Antibody Fv variants against a TonB C-terminal domain-containing protein

The target is a TonB C-terminal domain-containing protein from Pseudomonadota, possibly one domain of it: MLTALLAAVLIQTAPAPSPPPVVWAEPPRVETPPKALEAGASGSVVLRCVFMENGAATNCVVVSETPAGMGFGREAIRGVRTARAQPGQTGPREVRLNFSTR

The starting Fv, with VH and VL each numbered sequentially: VH: QVQLVQSGAEVKKPGASVKVSCKGSGYTFADDGMHWVRQAPGQRLEWIGEIYPGDGIIKYNQKFKGRVTLTVDISASTAYMELSSLRSEDTAVYYCARTDEGEDQREYIAIWGQGTLVTVSS VL: DVVMTQSPLSLPVTPGEPASISCRSSQSLLFGDDDNYLNWYLQKPGQSPQLLIYGASNRASGVPDRFSGSGSGTDFTLKISRVEAEDVGVYYCMQDFYISDTFGQGTKVEIK

The two are predicted to dock like this:
Amino acid sequence: MLTALLAAVLIQTAPAPSPPPVVWAEPPRVETPPKALEAGASGSVVLRCVFMENGAATNCVVVSETPAGMGFGREAIRGVRTARAQPGQTGPREVRLNFSTR
Amino acid sequence: QVQLVQSGAEVKKPGASVKVSCKGSGYTFADDGMHWVRQAPGQRLEWIGEIYPGDGIIKYNQKFKGRVTLTVDISASTAYMELSSLRSEDTAVYYCARTDEGEDQREYIAIWGQGTLVTVSS
Amino acid sequence: DVVMTQSPLSLPVTPGEPASISCRSSQSLLFGDDDNYLNWYLQKPGQSPQLLIYGASNRASGVPDRFSGSGSGTDFTLKISRVEAEDVGVYYCMQDFYISDTFGQGTKVEIK
């Protein structure tokens, strides 16, 4: 009797590919936070947001921020509130925002 | 429930060092910055510095540069502040304090330990 | 260093009456259009400080609506619309705009 249940063979599905990067209709508006500006620090933040059909980013969380403790993550969340993705980009996406000391 | 519990009161002589501990519970210790603030008798609150356990980034009030060392032990969920070359004017209550996120998604010093009295007298 | 100056330093009040505390910063605390890096703390007798107001005007969780903050740039005000007995203590403004956070001198509120 075949007892090797076929489930073991059938289950090997790869994770779905990540969605493509967001293309913006209205890009995020970010400013270097005050403590980072005082220190002359540049930074980078990765957010995960859920994009609505109107292009708005919702339920955003900071996935990473570099360096920590400068306020970059929160400025990234604030900066995407007015951003709008181009149509057709609904659901969870990761976005990267960069901060420069210029 | 988030709590910060500090080590007990200390009496020290001038020239000694003191190390105050601050144990966090009810949250992921590495995710938030830890501030240290002191209050001498009858004086205003005075910010000492901040340590970010995840990156090891440390900021000091320049007044204390060279005398204060901030460290963390992530596995023990404990932050430490060591102050060296103690003087009588270092007599104060020393607080650890953790940030919390406001509705504006900025972090604010919000959750304080109970304070540790350090008395420096000869 | 940014100097934070409070007035008055002592504020005796009658319960049920309003109270108002002023805080002035030696440098502007305004970032962008609307972000003021000014916070208010209350230290009740024998207790650790507690956050009342953040970002100049936002009440912290659990803070009664009789507390309100206002102001921008260099001039800020904390108001208590009807003082209650549990409101006694020392009130501090604090700026977190610059790397070195600084506090005001404190305003002691006590019942007459």

Every structure and every effect on binding described here is a computational prediction, not a measurement.

Candidate 1. VL p.Phe31Tyr adds a hydroxyl to a CDR-L1 ring that lies against target Glu31, Thr32, Pro33, Pro34 and Glu75. By the score it is far inferior, so the starting Fv remains the working design. No reliable pose emerges, but this closely surrounded ring may have no room for a polar tip.

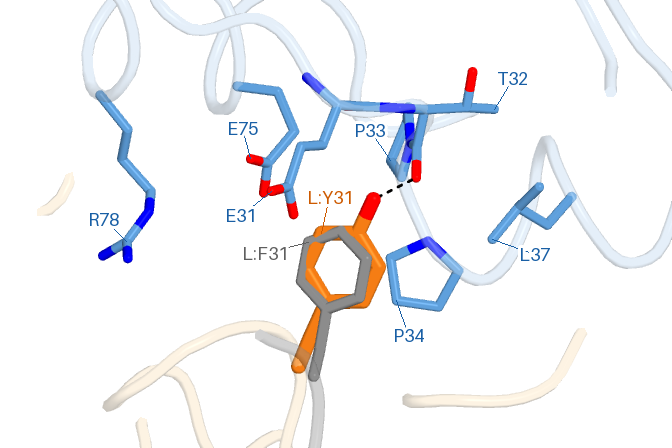
VL p.Phe31Tyr, with the old side chain gray, the new one orange, and target residues including Glu31, Pro33, Pro34 and Glu75 blue. Dashes in these pictures mark polar contacts in a single prediction; the text goes by what most predictions agree on, which may be fewer bonds.

Candidate 2. VH p.Ile57Glu/p.Gln105Gly replaces a CDR-H2 isoleucine resting on target Pro67 and Ala68, and a CDR-H3 glutamine that touches target Ile77 and hydrogen-bonds to Arg81. The pair is inferior by the score and is dropped. The Fv cannot be placed with confidence, and neither mutation can be blamed alone.

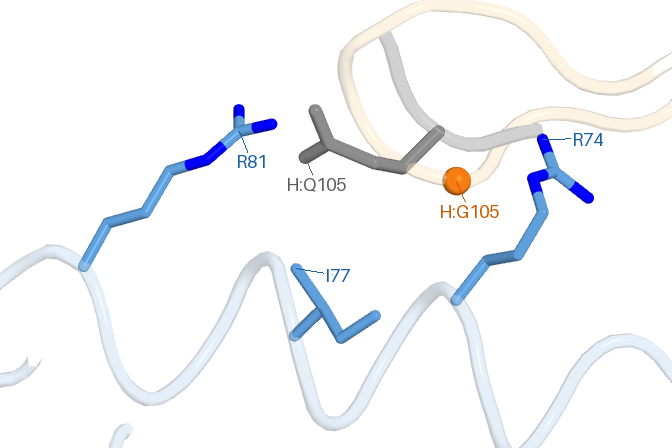
VH p.Gln105Gly, laid onto the earlier design's pose, with target Arg74, Ile77 and Arg81.

Candidate 3. VH p.Tyr108Gly removes a CDR-H3 ring that has no steady contact with the target. This candidate is superior by the score and becomes the working design. Gly108 makes no steady contact either, but VH Asp104 gains a hydrogen bond to the backbone of target Asn59. VH Arg106 trades a repulsive approach to target Arg74 for a salt bridge with Glu65, while VH Gln105 leaves target Ile77. Glycine probably lets the loop settle differently.

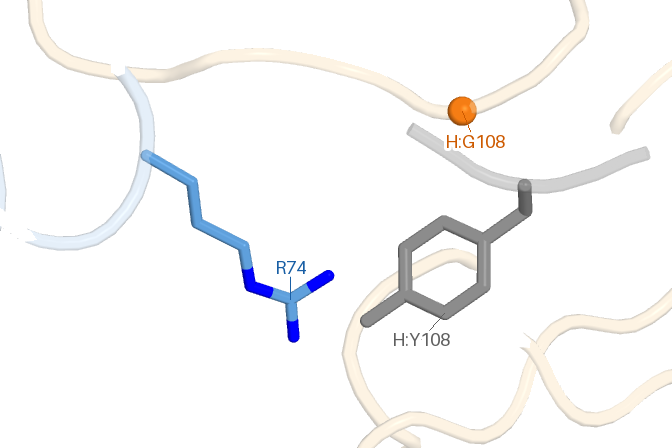
VH p.Tyr108Gly with target Arg74.

Candidate 4. VH p.Glu103Ser/VL p.Tyr37Asp changes a CDR-H3 glutamate touching target Asn59, and a CDR-L1 tyrosine that lies against target Pro34 and Arg74 and hydrogen-bonds to Glu75. The result is inferior by the score and is not kept. Asp37 forms a salt bridge with target Arg74, but Ser103 has no steady contact and VH Asp104 releases target Asn59. New ion pairs, here and elsewhere, apparently fail to offset the combined losses.

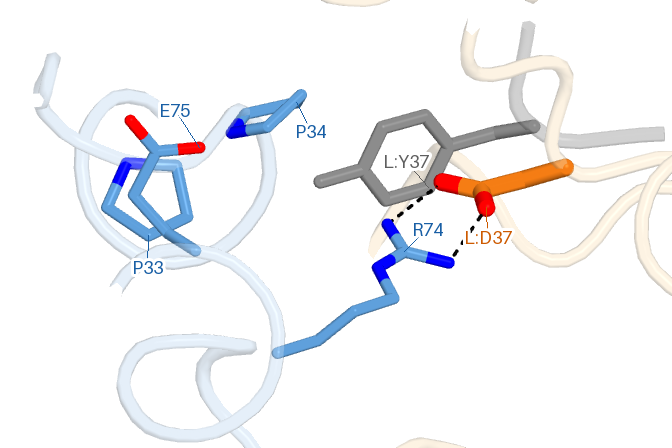
VL p.Tyr37Asp with target Pro33, Pro34, Arg74 and Glu75.

Candidate 5. VL p.Tyr37Arg puts a positive charge in place of the same tyrosine, beside target Pro34, Arg74 and Glu75. It proves far inferior by the score, and the tyrosine stays. With no trustworthy pose, the reason is a guess: arginine gives up the aromatic packing and may be repelled by target Arg74.

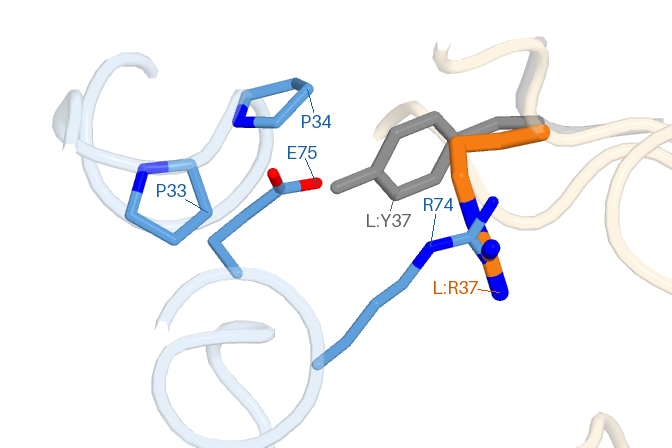
VL p.Tyr37Arg, laid onto the earlier design's pose, with target Pro33, Pro34, Arg74 and Glu75.

Candidate 6. VH p.Ile57Gln substitutes a neutral amide for the CDR-H2 isoleucine, which now rests only on target Pro67. The score rates it superior, and it is carried forward. Gln57 merely grazes target Pro67, Ala68 and Met70, while VH Glu107 gains salt bridges with target Arg74 and Arg78. VH Asp104 loses its hydrogen bond to target Asn59, and VL Asp34 its bridge to target Arg78. A polar residue may suit this lightly engaged position, though the local contacts do not explain the gain.

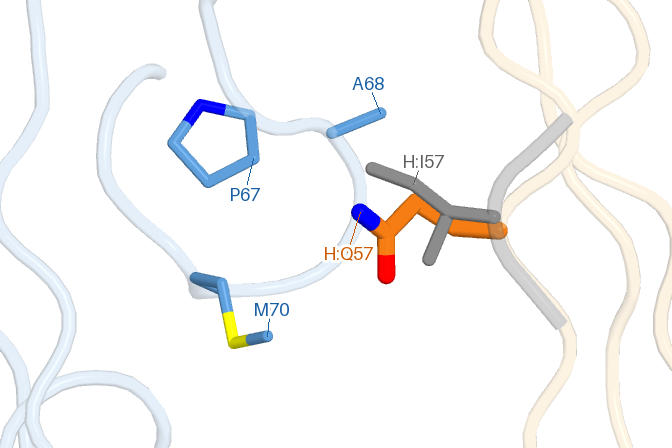
VH p.Ile57Gln with target Pro67, Ala68 and Met70.

Candidate 7. VL p.Phe97Ile exchanges a CDR-L3 ring on target Pro34 for a branched aliphatic side chain. The two are about equal by the score, and the working design keeps Phe97. Ile97 reaches the same proline, suggesting that this contact depends on nonpolar surface more than on aromaticity.

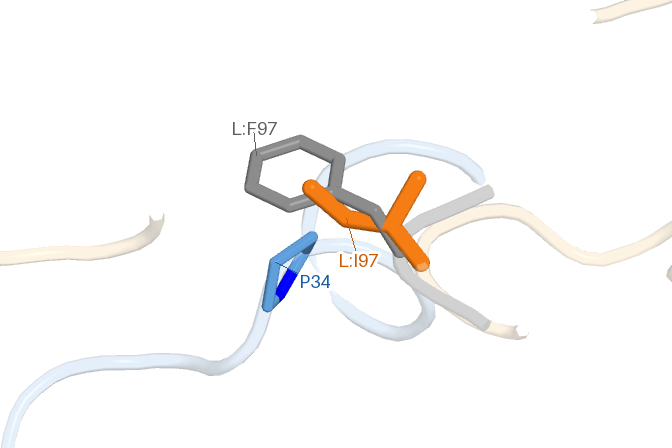
VL p.Phe97Ile with target Pro34.

Candidate 8. VL p.Asp35Gly/p.Phe97Trp removes a CDR-L1 carboxylate that bridges target Arg74 and Arg78 while lying near Glu75, and enlarges the ring on target Pro34. By the score this candidate is inferior, and it is set aside. Trp97 still meets the proline, but Gly35 only brushes target Arg78, which also swaps VH Glu107 for VL Asp34 as a partner. The missing carboxylate is the likelier cause, although it is not tested alone.

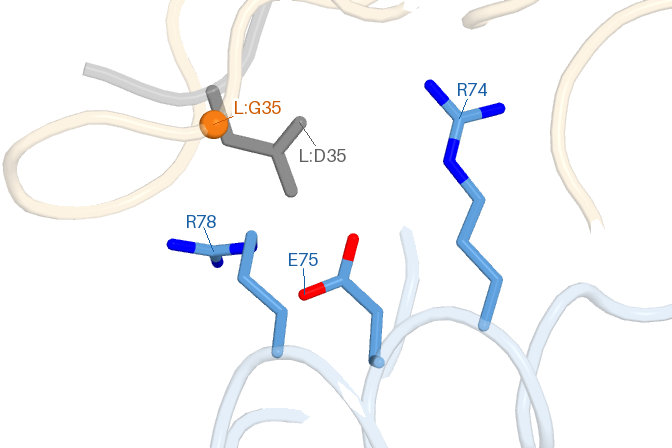
VL p.Asp35Gly with target Arg74, Glu75 and Arg78.

Candidate 9. VL p.Tyr37Asp/p.Ile99Asp replaces the tyrosine beside target Pro34, Arg74 and Glu75, and a CDR-L3 isoleucine that lies against target Lys35 and Glu38, its backbone hydrogen-bonded to the latter. The combination is far inferior by the score and is discarded. The Fv adopts a different pose, with Asp37 paired to target Arg74 and Asp99 skimming target Ala57 and Thr58. Losing both packing side chains, and bringing an acid toward target Glu38, plausibly undermines the original arrangement.

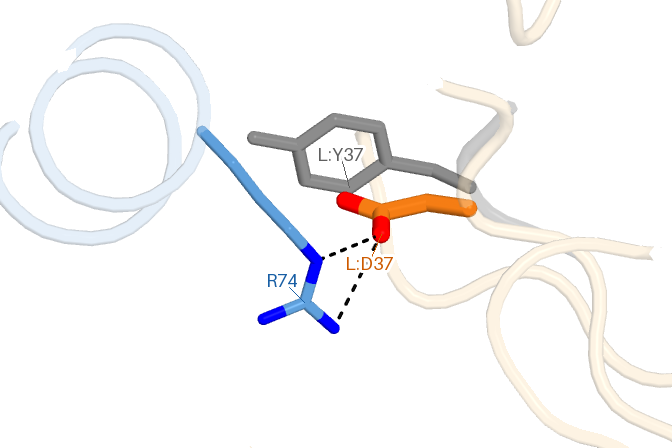
VL p.Tyr37Asp with target Arg74, the old binder laid onto the new pose.

Candidate 10. VL p.Tyr37Asp now comes alone, removing the ring on target Pro34 and Arg74 and its hydrogen bond to Glu75. It is inferior by the score, leaving the working design unchanged. Asp37 again pairs with target Arg74, but VH Glu107 loses that arginine and VH Arg106 loses target Glu65. The new salt bridge seems only to displace an existing one, at the cost of the ring's packing.

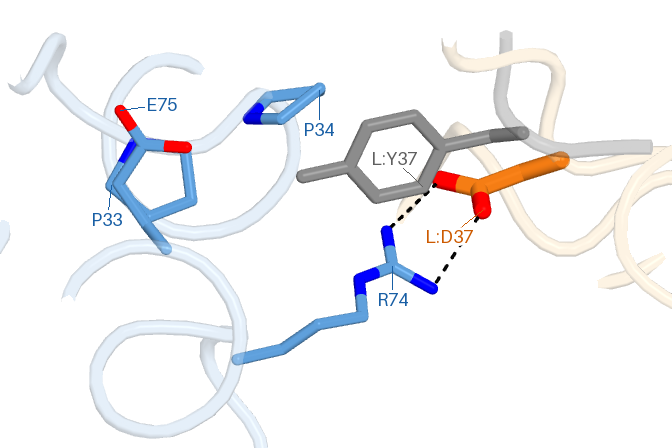
VL p.Tyr37Asp with target Pro33, Pro34, Arg74 and Glu75.

Candidate 11. VH p.Gln57Trp installs an indole where glutamine lightly touches target Pro67, Ala68 and Met70. The score marks it far inferior, so Gln57 stays. Trp57 lies against target Met70, but the salt bridges from VH Arg106 and Glu107 to target Glu65, Arg74 and Arg78 disappear. Bulk in CDR-H2 may shift VH enough to disturb CDR-H3.

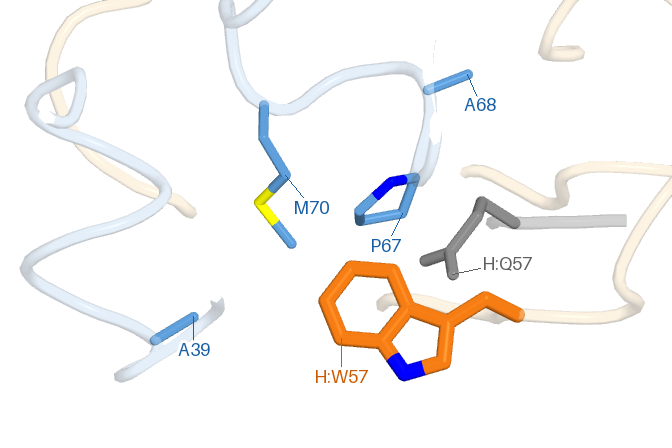
VH p.Gln57Trp with target Ala39, Pro67, Ala68 and Met70.

Candidate 12. VH p.Glu107Asp/VL p.Asp34Leu shortens the CDR-H3 acid that bridges target Arg74 and Arg78, and makes nonpolar a CDR-L1 residue in faint contact with that same Arg78. This pair is inferior by the score and goes no further. Asp107 holds target Arg74 only, and Leu34 scarcely reaches target Arg78. Shorter reach, less negative charge near the arginines, or both could be responsible.

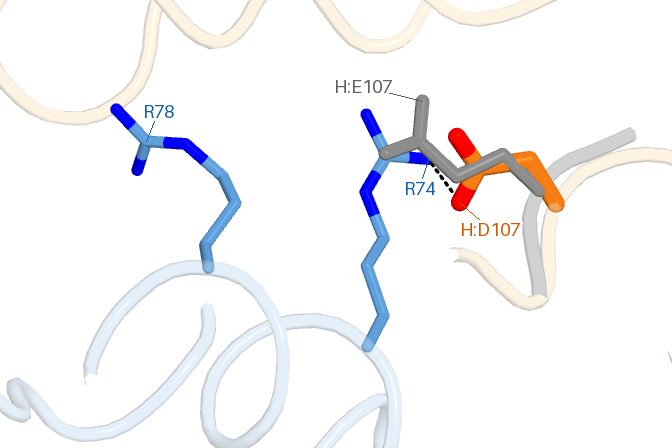
VH p.Glu107Asp with target Arg74 and Arg78.

Candidate 13. VL p.Gly55Glu/p.Ile99Trp alters a CDR-L2 glycine that grazes target Arg74, and the isoleucine seated on target Lys35 and Glu38. It comes out inferior by the score, and neither mutation is retained. Glu55 gains salt bridges with target Arg78 and Arg81, but VH Glu107 loses its own. Trp99 keeps only marginal contact and lacks the backbone hydrogen bond. The acids may compete, or the indole may fit poorly; the effects cannot be separated.

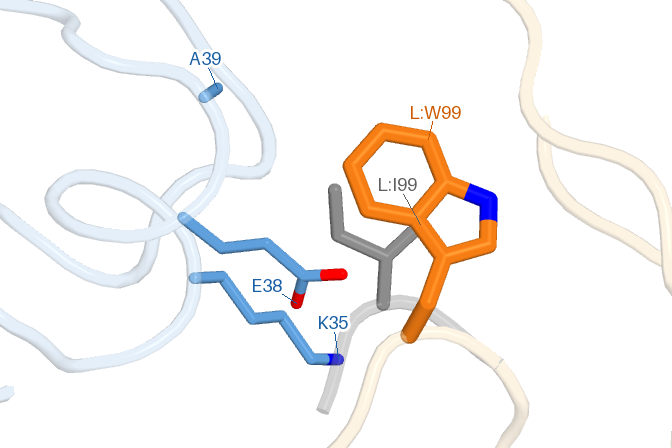
VL p.Ile99Trp with target Lys35, Glu38 and Ala39.

Candidate 14. VH p.Asp32His/VL p.Gly32Arg changes a CDR-H1 aspartate with no steady target contact, and a CDR-L1 glycine that just reaches target Glu31. Superior by the score, it becomes the working design. VL Arg32 lies along target Glu31, hydrogen-bonds to the Arg29 backbone and forms a salt bridge with Glu75, despite nearing Arg78. VL Asp34 replaces VH Glu107 at target Arg78, while VL Tyr37 loses its bond to target Glu75 and VH Arg106 its bridge to target Glu65. VH His32 has no steady contact, so the arginine is the more visible explanation, but no candidate isolates it.

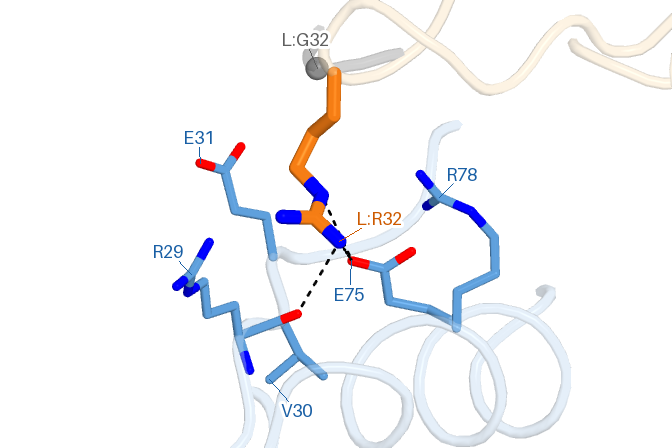
VL p.Gly32Arg with target Arg29, Val30, Glu31, Glu75 and Arg78.

Candidate 15. VL p.Asp101Trp replaces the CDR-L3 aspartate that forms a salt bridge with target Lys35. By the score it is far inferior, and the aspartate is retained. No dependable pose results; the lost charge pair and the added bulk are both plausible causes.

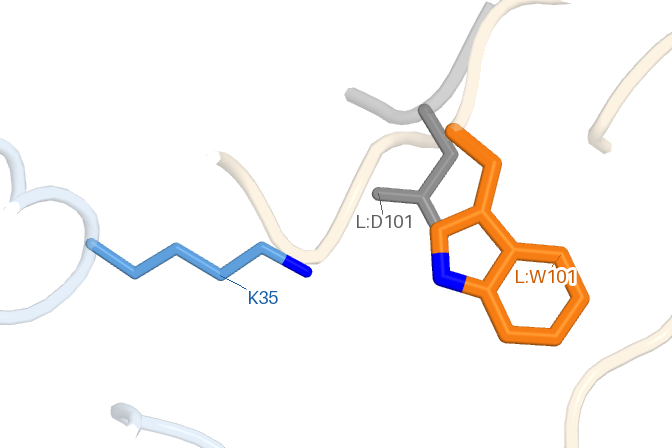
VL p.Asp101Trp, laid onto the earlier design's pose, with target Lys35.

The best design overall is candidate 14, which carries VH p.Asp32His/p.Ile57Gln/p.Tyr108Gly and VL p.Gly32Arg. It is far superior to the start by the score, and its interface is predicted with confidence.

Its sequence: VH: QVQLVQSGAEVKKPGASVKVSCKGSGYTFADHGMHWVRQAPGQRLEWIGEIYPGDGQIKYNQKFKGRVTLTVDISASTAYMELSSLRSEDTAVYYCARTDEGEDQREGIAIWGQGTLVTVSS VL: DVVMTQSPLSLPVTPGEPASISCRSSQSLLFRDDDNYLNWYLQKPGQSPQLLIYGASNRASGVPDRFSGSGSGTDFTLKISRVEAEDVGVYYCMQDFYISDTFGQGTKVEIK

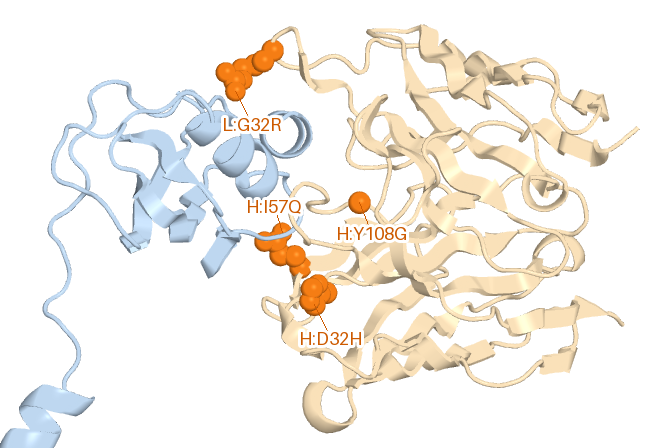
The whole final complex, with the target pale blue, the binder pale orange and the side chains that differ from the start as orange spheres.

The predictions favor a binder that surrounds target Pro34 with nonpolar surface: phenylalanine at VL 31, tyrosine at VL 37, and phenylalanine or isoleucine at VL 97, with VL Ile99 alongside on target Lys35, Glu38 and Ala39. Around this core, acids should meet the target's basic side chains: VL Asp101 for Lys35, VL Asp35 for Arg74 and Arg78, VL Asp34 for Arg78, and VH Asp104 for Arg81. VH Tyr52, Asp55 and Lys59 hold the target loop from Ala68 to Met70 through packing and hydrogen bonds to its backbone. Also favored are glutamine at VH 57, glycine at VH 108, and arginine at VL 32 together with histidine at VH 32.

The predictions disfavor a hydroxyl on the VL 31 ring, aspartate or arginine at VL 37, and tryptophan at VH 57 or VL 101. Paired mutations also counsel caution in changing VL Asp35, VL Ile99 or VH Glu107. In these models, a new salt bridge does not pay when it comes with the loss of packing in the nonpolar core.